# Antibody Fv edits against an excisionase-family DNA-binding protein

The target was a DNA binding domain-containing protein of the excisionase family, from Actinomycetes.

Target (residues unprefixed): MERKVMLAPRWYTMAQVAELLGYSVAKVKTLVYSGELRSLKDGGNRRILPQWVDEYVERKAAEPEALELVG

Starting Fv (H: for heavy, L: for light, each chain numbered sequentially): VH: QVQLQQSGSELVRPGASVKLSCKASGYDITDHAMHWVKQRPGQGLEWIGTIFPLFDTDYYDEKFKNKATLTVDTSSSTAFMQLSSLTSEDSAVYFCTRYGYDEDIDKTGVYWGQGTLVTVSA VL: QAVVTQESALTTSPGETVTLTCRSSTGAITEGNSLNWVQEKPDHFFTGLIGDVTSRAPGVPARFSGSLIGHKAALTITGAQTEDESVYFCALDLRQRWVFGGGTKLTVL

All structures and binding effects here were computed, not measured, so however plausible, they remain predictions.

## Candidate 1

The H:Thr30Asn/H:Tyr99Leu/L:Arg95Lys variant was assessed, and its predicted binding was on par with that of the starting design, which stayed the working design. H:Thr30 in CDR-H1 had rested against the target's Met6, and L:Arg95 in CDR-L3 against Leu21; neither replacement held a steady contact. H:Leu99 in CDR-H3 only grazed Glu19, as the tyrosine had. The two lost contacts were probably dispensable.

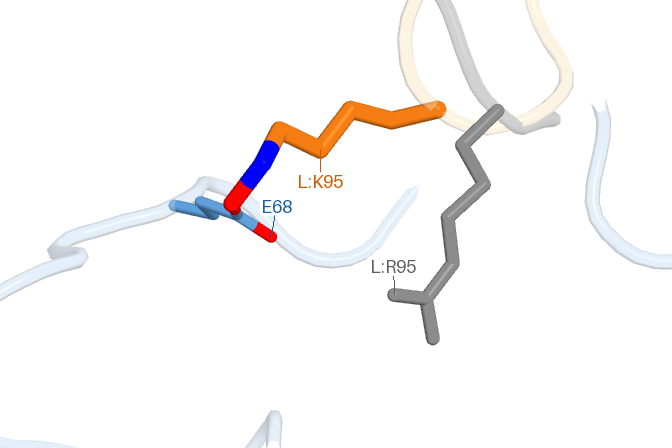
L:Arg95Lys near Glu68, with the old binder laid onto the new pose, the old side chain gray, the new one orange and the target blue. Only one of the repeated predictions is pictured each time, with dashes for its possible hydrogen bonds; some don't hold up in repeat predictions, and the text doesn't count them.

## Candidate 2

The L:Gly32Phe mutant looked like a wash in the predictions and was not kept. This CDR-L1 position retained its backbone-to-backbone hydrogen bond with the target's loop residue Ser24 and made a second bond to it. The new ring also lay against Ala26, Lys27 and Thr30 on the adjoining helix. Why these additions brought no gain was unclear.

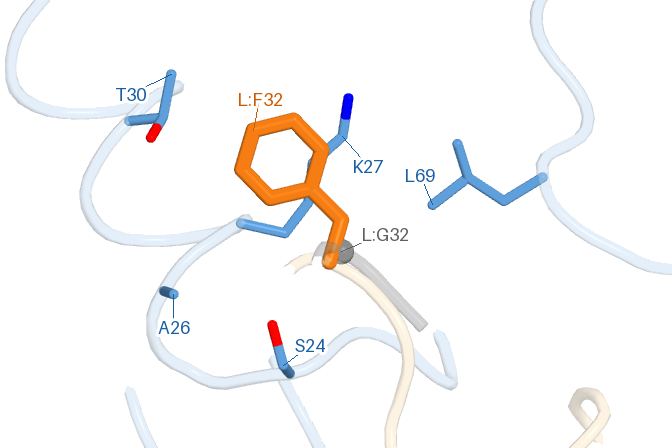
L:Gly32Phe beside Ser24, Ala26, Lys27 and Thr30.

## Candidate 3

With H:Leu54Phe/H:Tyr101Trp, predicted binding came out weaker than for the working design. H:Leu54 in CDR-H2 had touched Pro9 and Gln16, and H:Tyr101 in CDR-H3 had covered Ala15 and Val25. The variant could not be placed reliably on the target, so neither larger ring could be singled out as the cause.

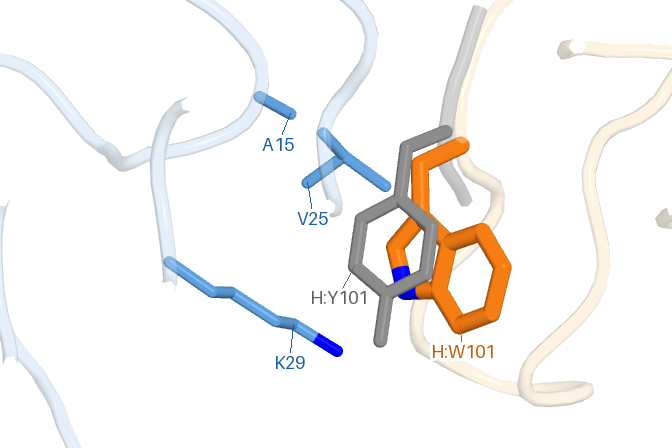
H:Tyr101Trp, laid onto the earlier design's pose, near Ala15, Val25 and Lys29.

## Candidate 4

The H:Phe52Leu/L:Ser34Thr variant was built from the working design and was modelled as the weaker binder. H:Phe52 in CDR-H2 had leaned on Glu19, while L:Ser34 in CDR-L1 had skimmed the Gly22–Ser24 loop. No dependable pose emerged. Losing a flat ring, crowding the loop with an extra methyl group, or both might have been responsible.

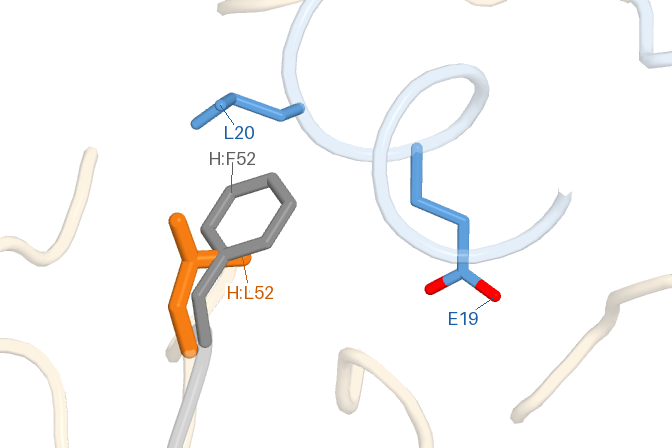
H:Phe52Leu, laid onto the earlier design's pose, near Glu19 and Leu20.

## Candidate 5

The H:Asp31Phe variant's predicted affinity was seemingly the same as that of the working design. Both the acid and the ring at this CDR-H1 position merely brushed Gln16 and Glu19, suggesting that neither mattered much. Elsewhere, H:Ala33 settled against Glu19 and H:Asp56 lost its salt bridge with Arg3. The edit was dropped.

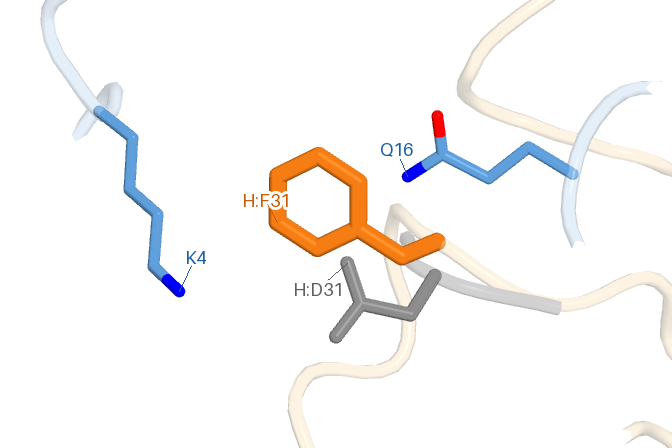
H:Asp31Phe near Lys4 and Gln16, with the old binder laid onto the new pose.

## Candidate 6

For L:Gly32Phe/L:Asp93Asn, predicted binding improved relative to the working design. L:Phe32 again bonded twice to Ser24 through its backbone, and it covered Ala26 and Lys27. In CDR-L3, L:Asn93 nestled against Gly22, which the aspartate had hardly reached. The pose shifted, and the salt bridge from H:Asp56 to Arg3 disappeared.

Since L:Gly32Phe alone had been neutral, the asparagine appeared to make the difference, by itself or with the ring. A neutral amide is generally easier than a carboxylate to bury against backbone. Both edits entered the working design.

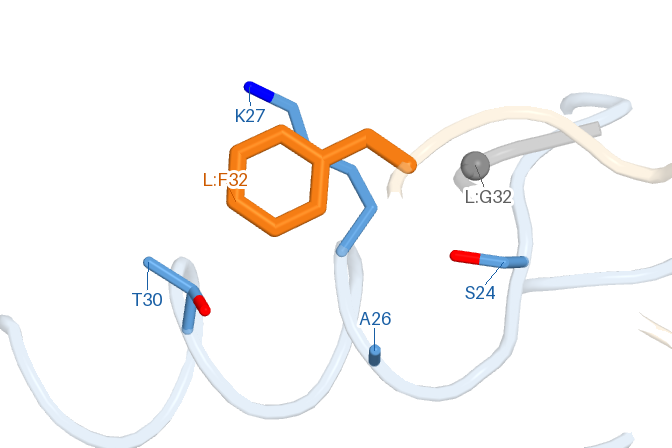
L:Gly32Phe with Ser24, Ala26, Lys27 and Thr30.

## Candidate 7

The L:Gln96Ser variant's computed binding was on par with that of the working design. L:Gln96 in CDR-L3 had hydrogen-bonded to the Leu20 backbone and pressed against Leu21, at the end of a helix. The shorter serine scarcely reached either, and L:Asn93 left Gly22. These contacts seemed expendable, but the glutamine was retained.

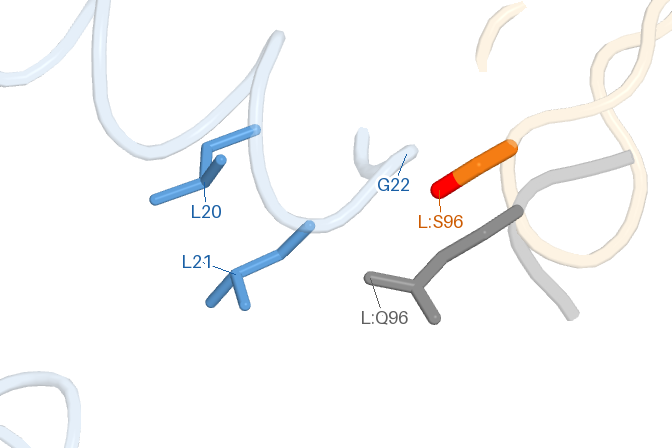
L:Gln96Ser near Leu20, Leu21 and Gly22.

## Candidate 8

The L:Glu31Trp/L:Phe32Leu mutant looked like a step backward in predicted binding. The backbone of L:Glu31 in CDR-L1 had hydrogen-bonded to Ser24, whereas the tryptophan made only glancing contact. L:Leu32 kept both bonds to Ser24 and still met Lys27, but no longer covered Ala26. Either loss could have loosened the hold on the loop and helix.

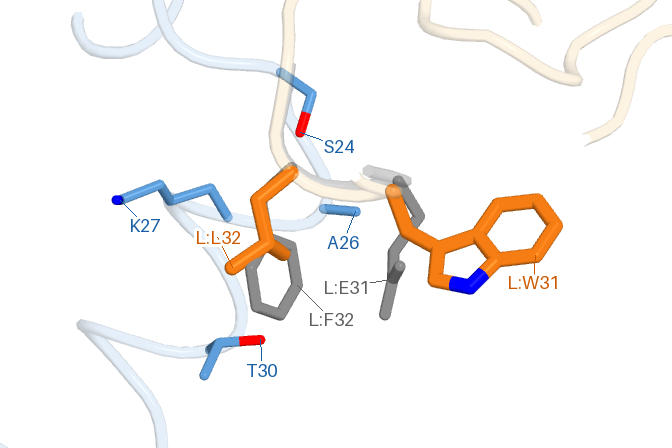
L:Phe32Leu and L:Glu31Trp near Ser24, Ala26, Lys27 and Thr30.

## Candidate 9

With H:Phe52Gly/H:Tyr101Leu/L:Asp52Glu, predicted binding came out far weaker than for the working design, and the pose was uncertain. The edits removed one ring from Glu19 and Leu20 and another from Ala15 and Val25. They also lengthened L:Asp52 in CDR-L2, which had sat against Ser24 and hydrogen-bonded to the Val25 backbone. With three contact sites disturbed together, blame could not be divided.

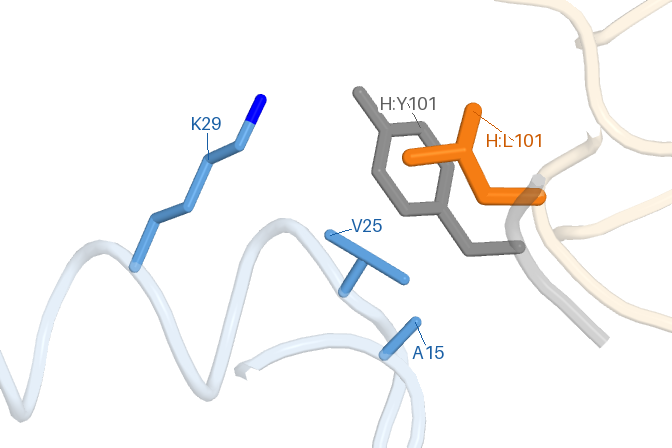
H:Tyr101Leu near Ala15, Val25 and Lys29.

## Candidate 10

The L:Ser34Leu variant, built from the working design, was predicted to be a much weaker binder. The serine had only lightly touched Gly22, Tyr23 and Ser24, yet with leucine no credible pose was found. This single edit suggested that the loop left room for only a small side chain, which also fitted the threonine in Candidate 4.

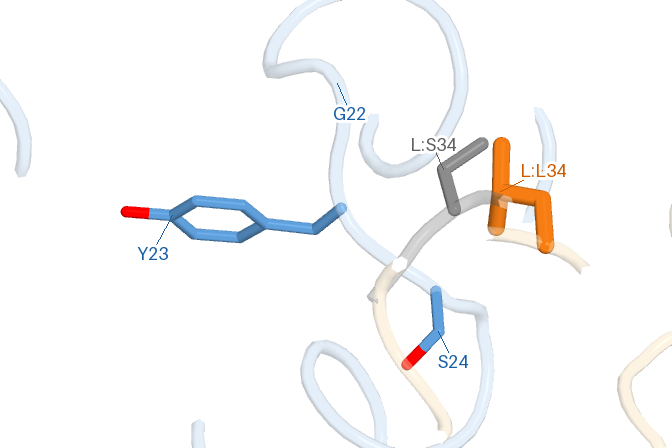
L:Ser34Leu beside Gly22, Tyr23 and Ser24.

## Candidate 11

The H:His32Gln/H:Tyr59Trp variant seemingly had the same predicted affinity as the working design and was set aside. H:His32 in CDR-H1 had hydrogen-bonded to Glu19 and lain against it; glutamine barely reached it. H:Trp59 in CDR-H2 brushed Leu20, where tyrosine had made no lasting contact. The pose moved, and three new contacts perhaps compensated: H:His35 hydrogen-bonded to Glu19, H:Ala33 packed against it, and the H:Asp31 backbone bonded to Gln16.

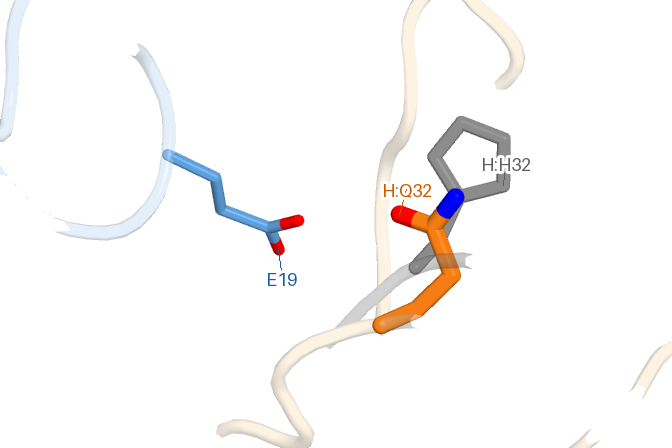
H:His32Gln beside Glu19.

## Candidate 12

For H:Thr30Arg/H:Asp31Met/H:Phe52Tyr, predicted binding remained essentially unchanged, and no edit was kept. H:Arg30 reached Met6, which the threonine no longer held, while H:Met31 stayed as marginal to Gln16 and Glu19 as the aspartate. H:Tyr52 covered Glu19 and Leu20 just as phenylalanine had, so the ring seemed to tolerate a hydroxyl. H:Ala33 gained packing on Glu19, while H:Tyr101 lost Val25.

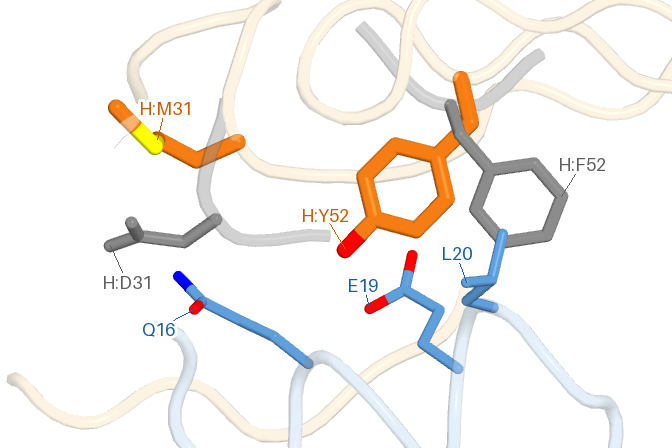
H:Phe52Tyr and H:Asp31Met near Gln16, Glu19 and Leu20.

## Candidate 13

Next assessed was H:Phe52Tyr/H:Leu54His, whose predicted binding matched that of the working design. H:Tyr52 kept the ring's contacts and added a hydrogen bond to the Glu19 backbone. H:His54 traded the leucine's Pro9 contact for Tyr12, Gln16 and a hydrogen bond to the Trp11 backbone. The new bonds may only have repaid the cost of stripping water from polar groups. Neither edit went forward.

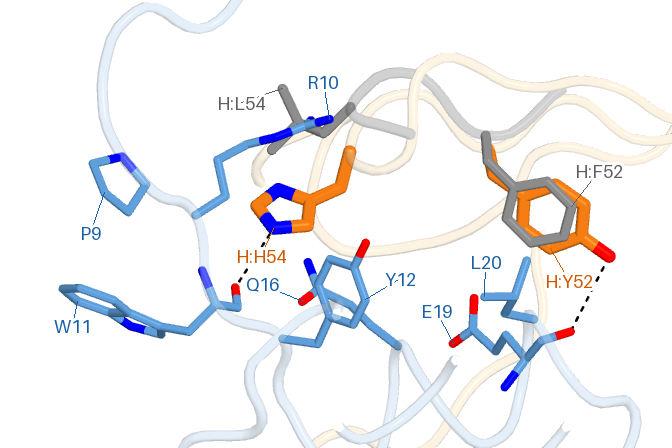
H:Leu54His and H:Phe52Tyr near Pro9, Trp11, Tyr12, Gln16, Glu19 and Leu20.

## Candidate 14

In the predictions, the L:Arg95Ile mutant looked no better or worse than the working design, which stood. The arginine by then only grazed Glu68, whereas isoleucine made a hydrophobic contact with Leu21. As the pose shifted, the H:Thr30 backbone bonded to Gln16, but H:Phe55 left Leu20 and L:Asn93 left Gly22. The gains and losses apparently cancelled.

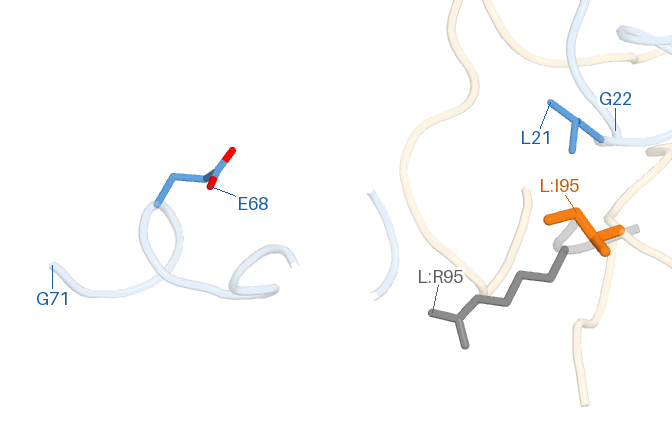
L:Arg95Ile with Leu21, Gly22 and Glu68.

## Candidate 15

With H:Gly100Tyr/H:Glu103Tyr/L:Asp52Phe, binding was computed to be far weaker than for the working design, and no convincing pose remained. In CDR-H3, H:Gly100 had lain just within reach of Glu19, and H:Glu103 had lacked a stable partner. A ring at the glycine might have crowded the helix, and phenylalanine could not reproduce the side-chain hydrogen bonding of L:Asp52 at Val25. Neither explanation was isolated.

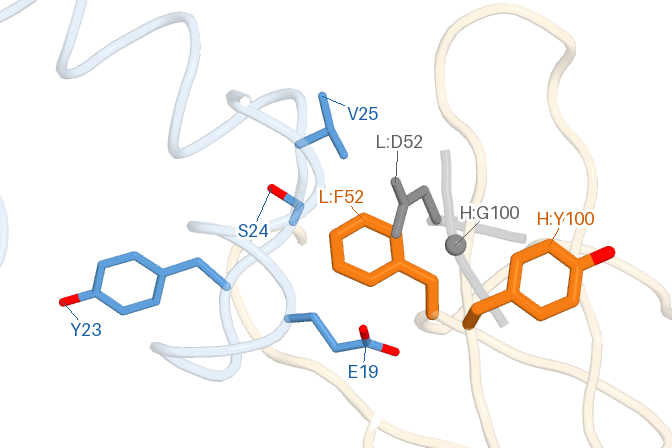
L:Asp52Phe and H:Gly100Tyr near Glu19, Tyr23, Ser24 and Val25.

## Candidate 16

The H:Tyr59Leu/H:Tyr101Trp/L:Leu94Ile variant was built from the working design and was predicted to be the stronger binder. H:Trp101 covered Ala15 and Val25, as tyrosine had, while H:Phe52 lost its Glu19 contact. Neither H:59 nor L:94 in CDR-L3 engaged the target steadily, before or after. The broader indole may have suited the hydrophobic patch, but the contacts did not explain the gain, and the other edits could have reshaped their loops. All three were carried forward.

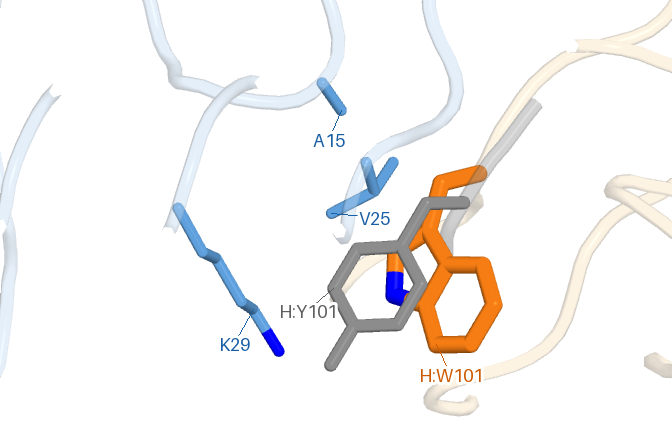
H:Tyr101Trp with Ala15, Val25 and Lys29.

## Candidate 17

The H:Leu54Phe variant's predicted affinity was seemingly higher than that of the working design, which it replaced. Leucine by then touched Tyr12 and Gln16; phenylalanine kept both and reached Leu20, while neighbouring H:Phe55 gave up Tyr12 and Gln16. Further off, the H:Thr30 backbone bonded to Gln16, H:Trp101 reached Met14, and H:Asp106 formed a salt bridge with Lys29.

The ring plausibly filled this partly hydrophobic surface better. However, H:Phe54 and H:Trp101 together had lowered predicted binding in Candidate 3, so their value appeared to depend on the other edits adopted since.

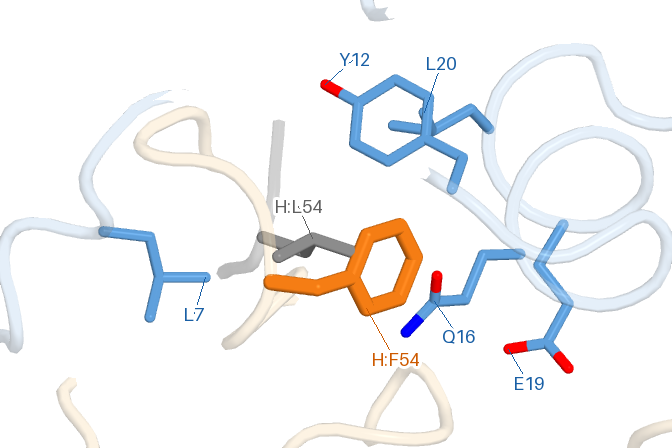
H:Leu54Phe with Tyr12, Gln16, Glu19 and Leu20.

## Candidate 18

For H:Phe52Leu/L:Phe32Tyr/L:Asp52Val, predicted binding deteriorated sharply relative to the working design. H:Leu52 held Leu20 but lost Glu19. L:Tyr32 preserved the Ser24 bonds and the Ala26 and Lys27 contacts but lost Thr30. The nonpolar L:Val52 still met Ser24 but gave up the hydrogen bond to the Val25 backbone.

The pose shifted too: H:Phe55 regained Tyr12, but H:Thr30 lost Gln16, H:Phe54 lost Leu20 and H:Trp101 lost Met14. The damage was spread across both chains and could not be pinned on one edit.

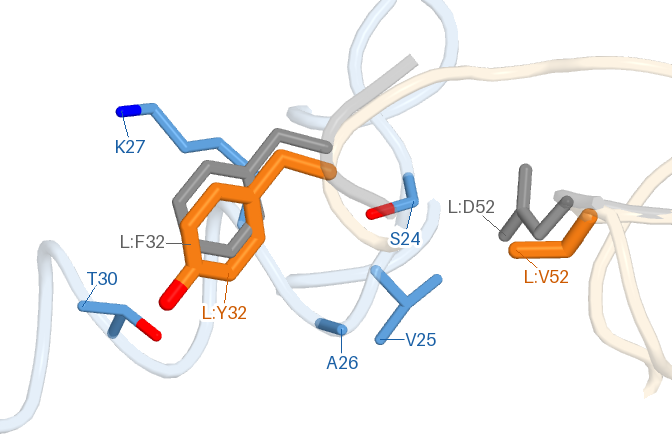
L:Phe32Tyr and L:Asp52Val near Ser24, Val25, Ala26, Lys27 and Thr30.

## Final design and what the predictions favored

Candidate 17 was the best design, with a confidently modelled interface and far stronger predicted binding than the start. It carried H:Leu54Phe/H:Tyr59Leu/H:Tyr101Trp and L:Gly32Phe/L:Asp93Asn/L:Leu94Ile.

Final Fv: VH: QVQLQQSGSELVRPGASVKLSCKASGYDITDHAMHWVKQRPGQGLEWIGTIFPFFDTDLYDEKFKNKATLTVDTSSSTAFMQLSSLTSEDSAVYFCTRYGWDEDIDKTGVYWGQGTLVTVSA VL: QAVVTQESALTTSPGETVTLTCRSSTGAITEFNSLNWVQEKPDHFFTGLIGDVTSRAPGVPARFSGSLIGHKAALTITGAQTEDESVYFCALNIRQRWVFGGGTKLTVL

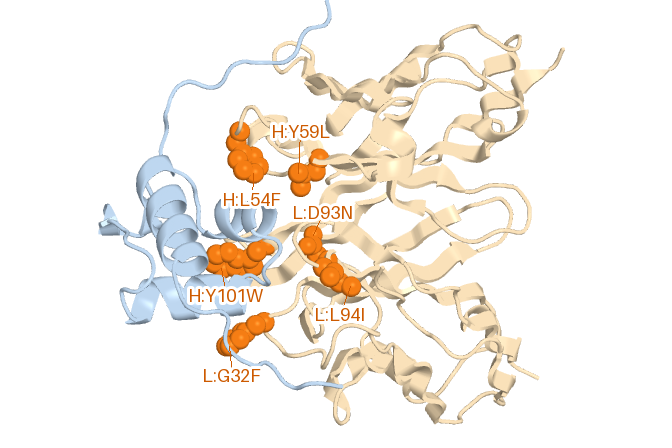
The final complex, with the target pale blue, the binder pale orange and the side chains that differ from the start as orange spheres.

The predictions favored aromatic cover on the target's helices. That meant phenylalanine or tyrosine at H:52 over Glu19 and Leu20, and phenylalanine at H:54 over Tyr12, Gln16 and Leu20. It also meant tryptophan at H:101 over Met14, Ala15, Val25 and Lys29, and phenylalanine at L:32 over Ala26, Lys27 and Thr30. The last three rings appeared in improved designs only alongside other edits.

Around the Gly22–Ser24 loop, they favored a close, polar fit: backbone hydrogen bonds from L:31 and L:32 to Ser24, neutral asparagine at L:93, small serine at L:34, and aspartate at L:52 for the Val25 backbone. Glu19 kept hydrogen-bond partners in H:His32 and the H:Ala33 backbone, though rearranging the side-chain bond was tolerated. Changes at H:30, H:31, L:95 and L:96 made little predicted difference.

The clearest thing to avoid was bulk at L:34. Every variant that removed the H:52 ring or replaced L:Asp52 also lost predicted binding, although those edits were never tried alone.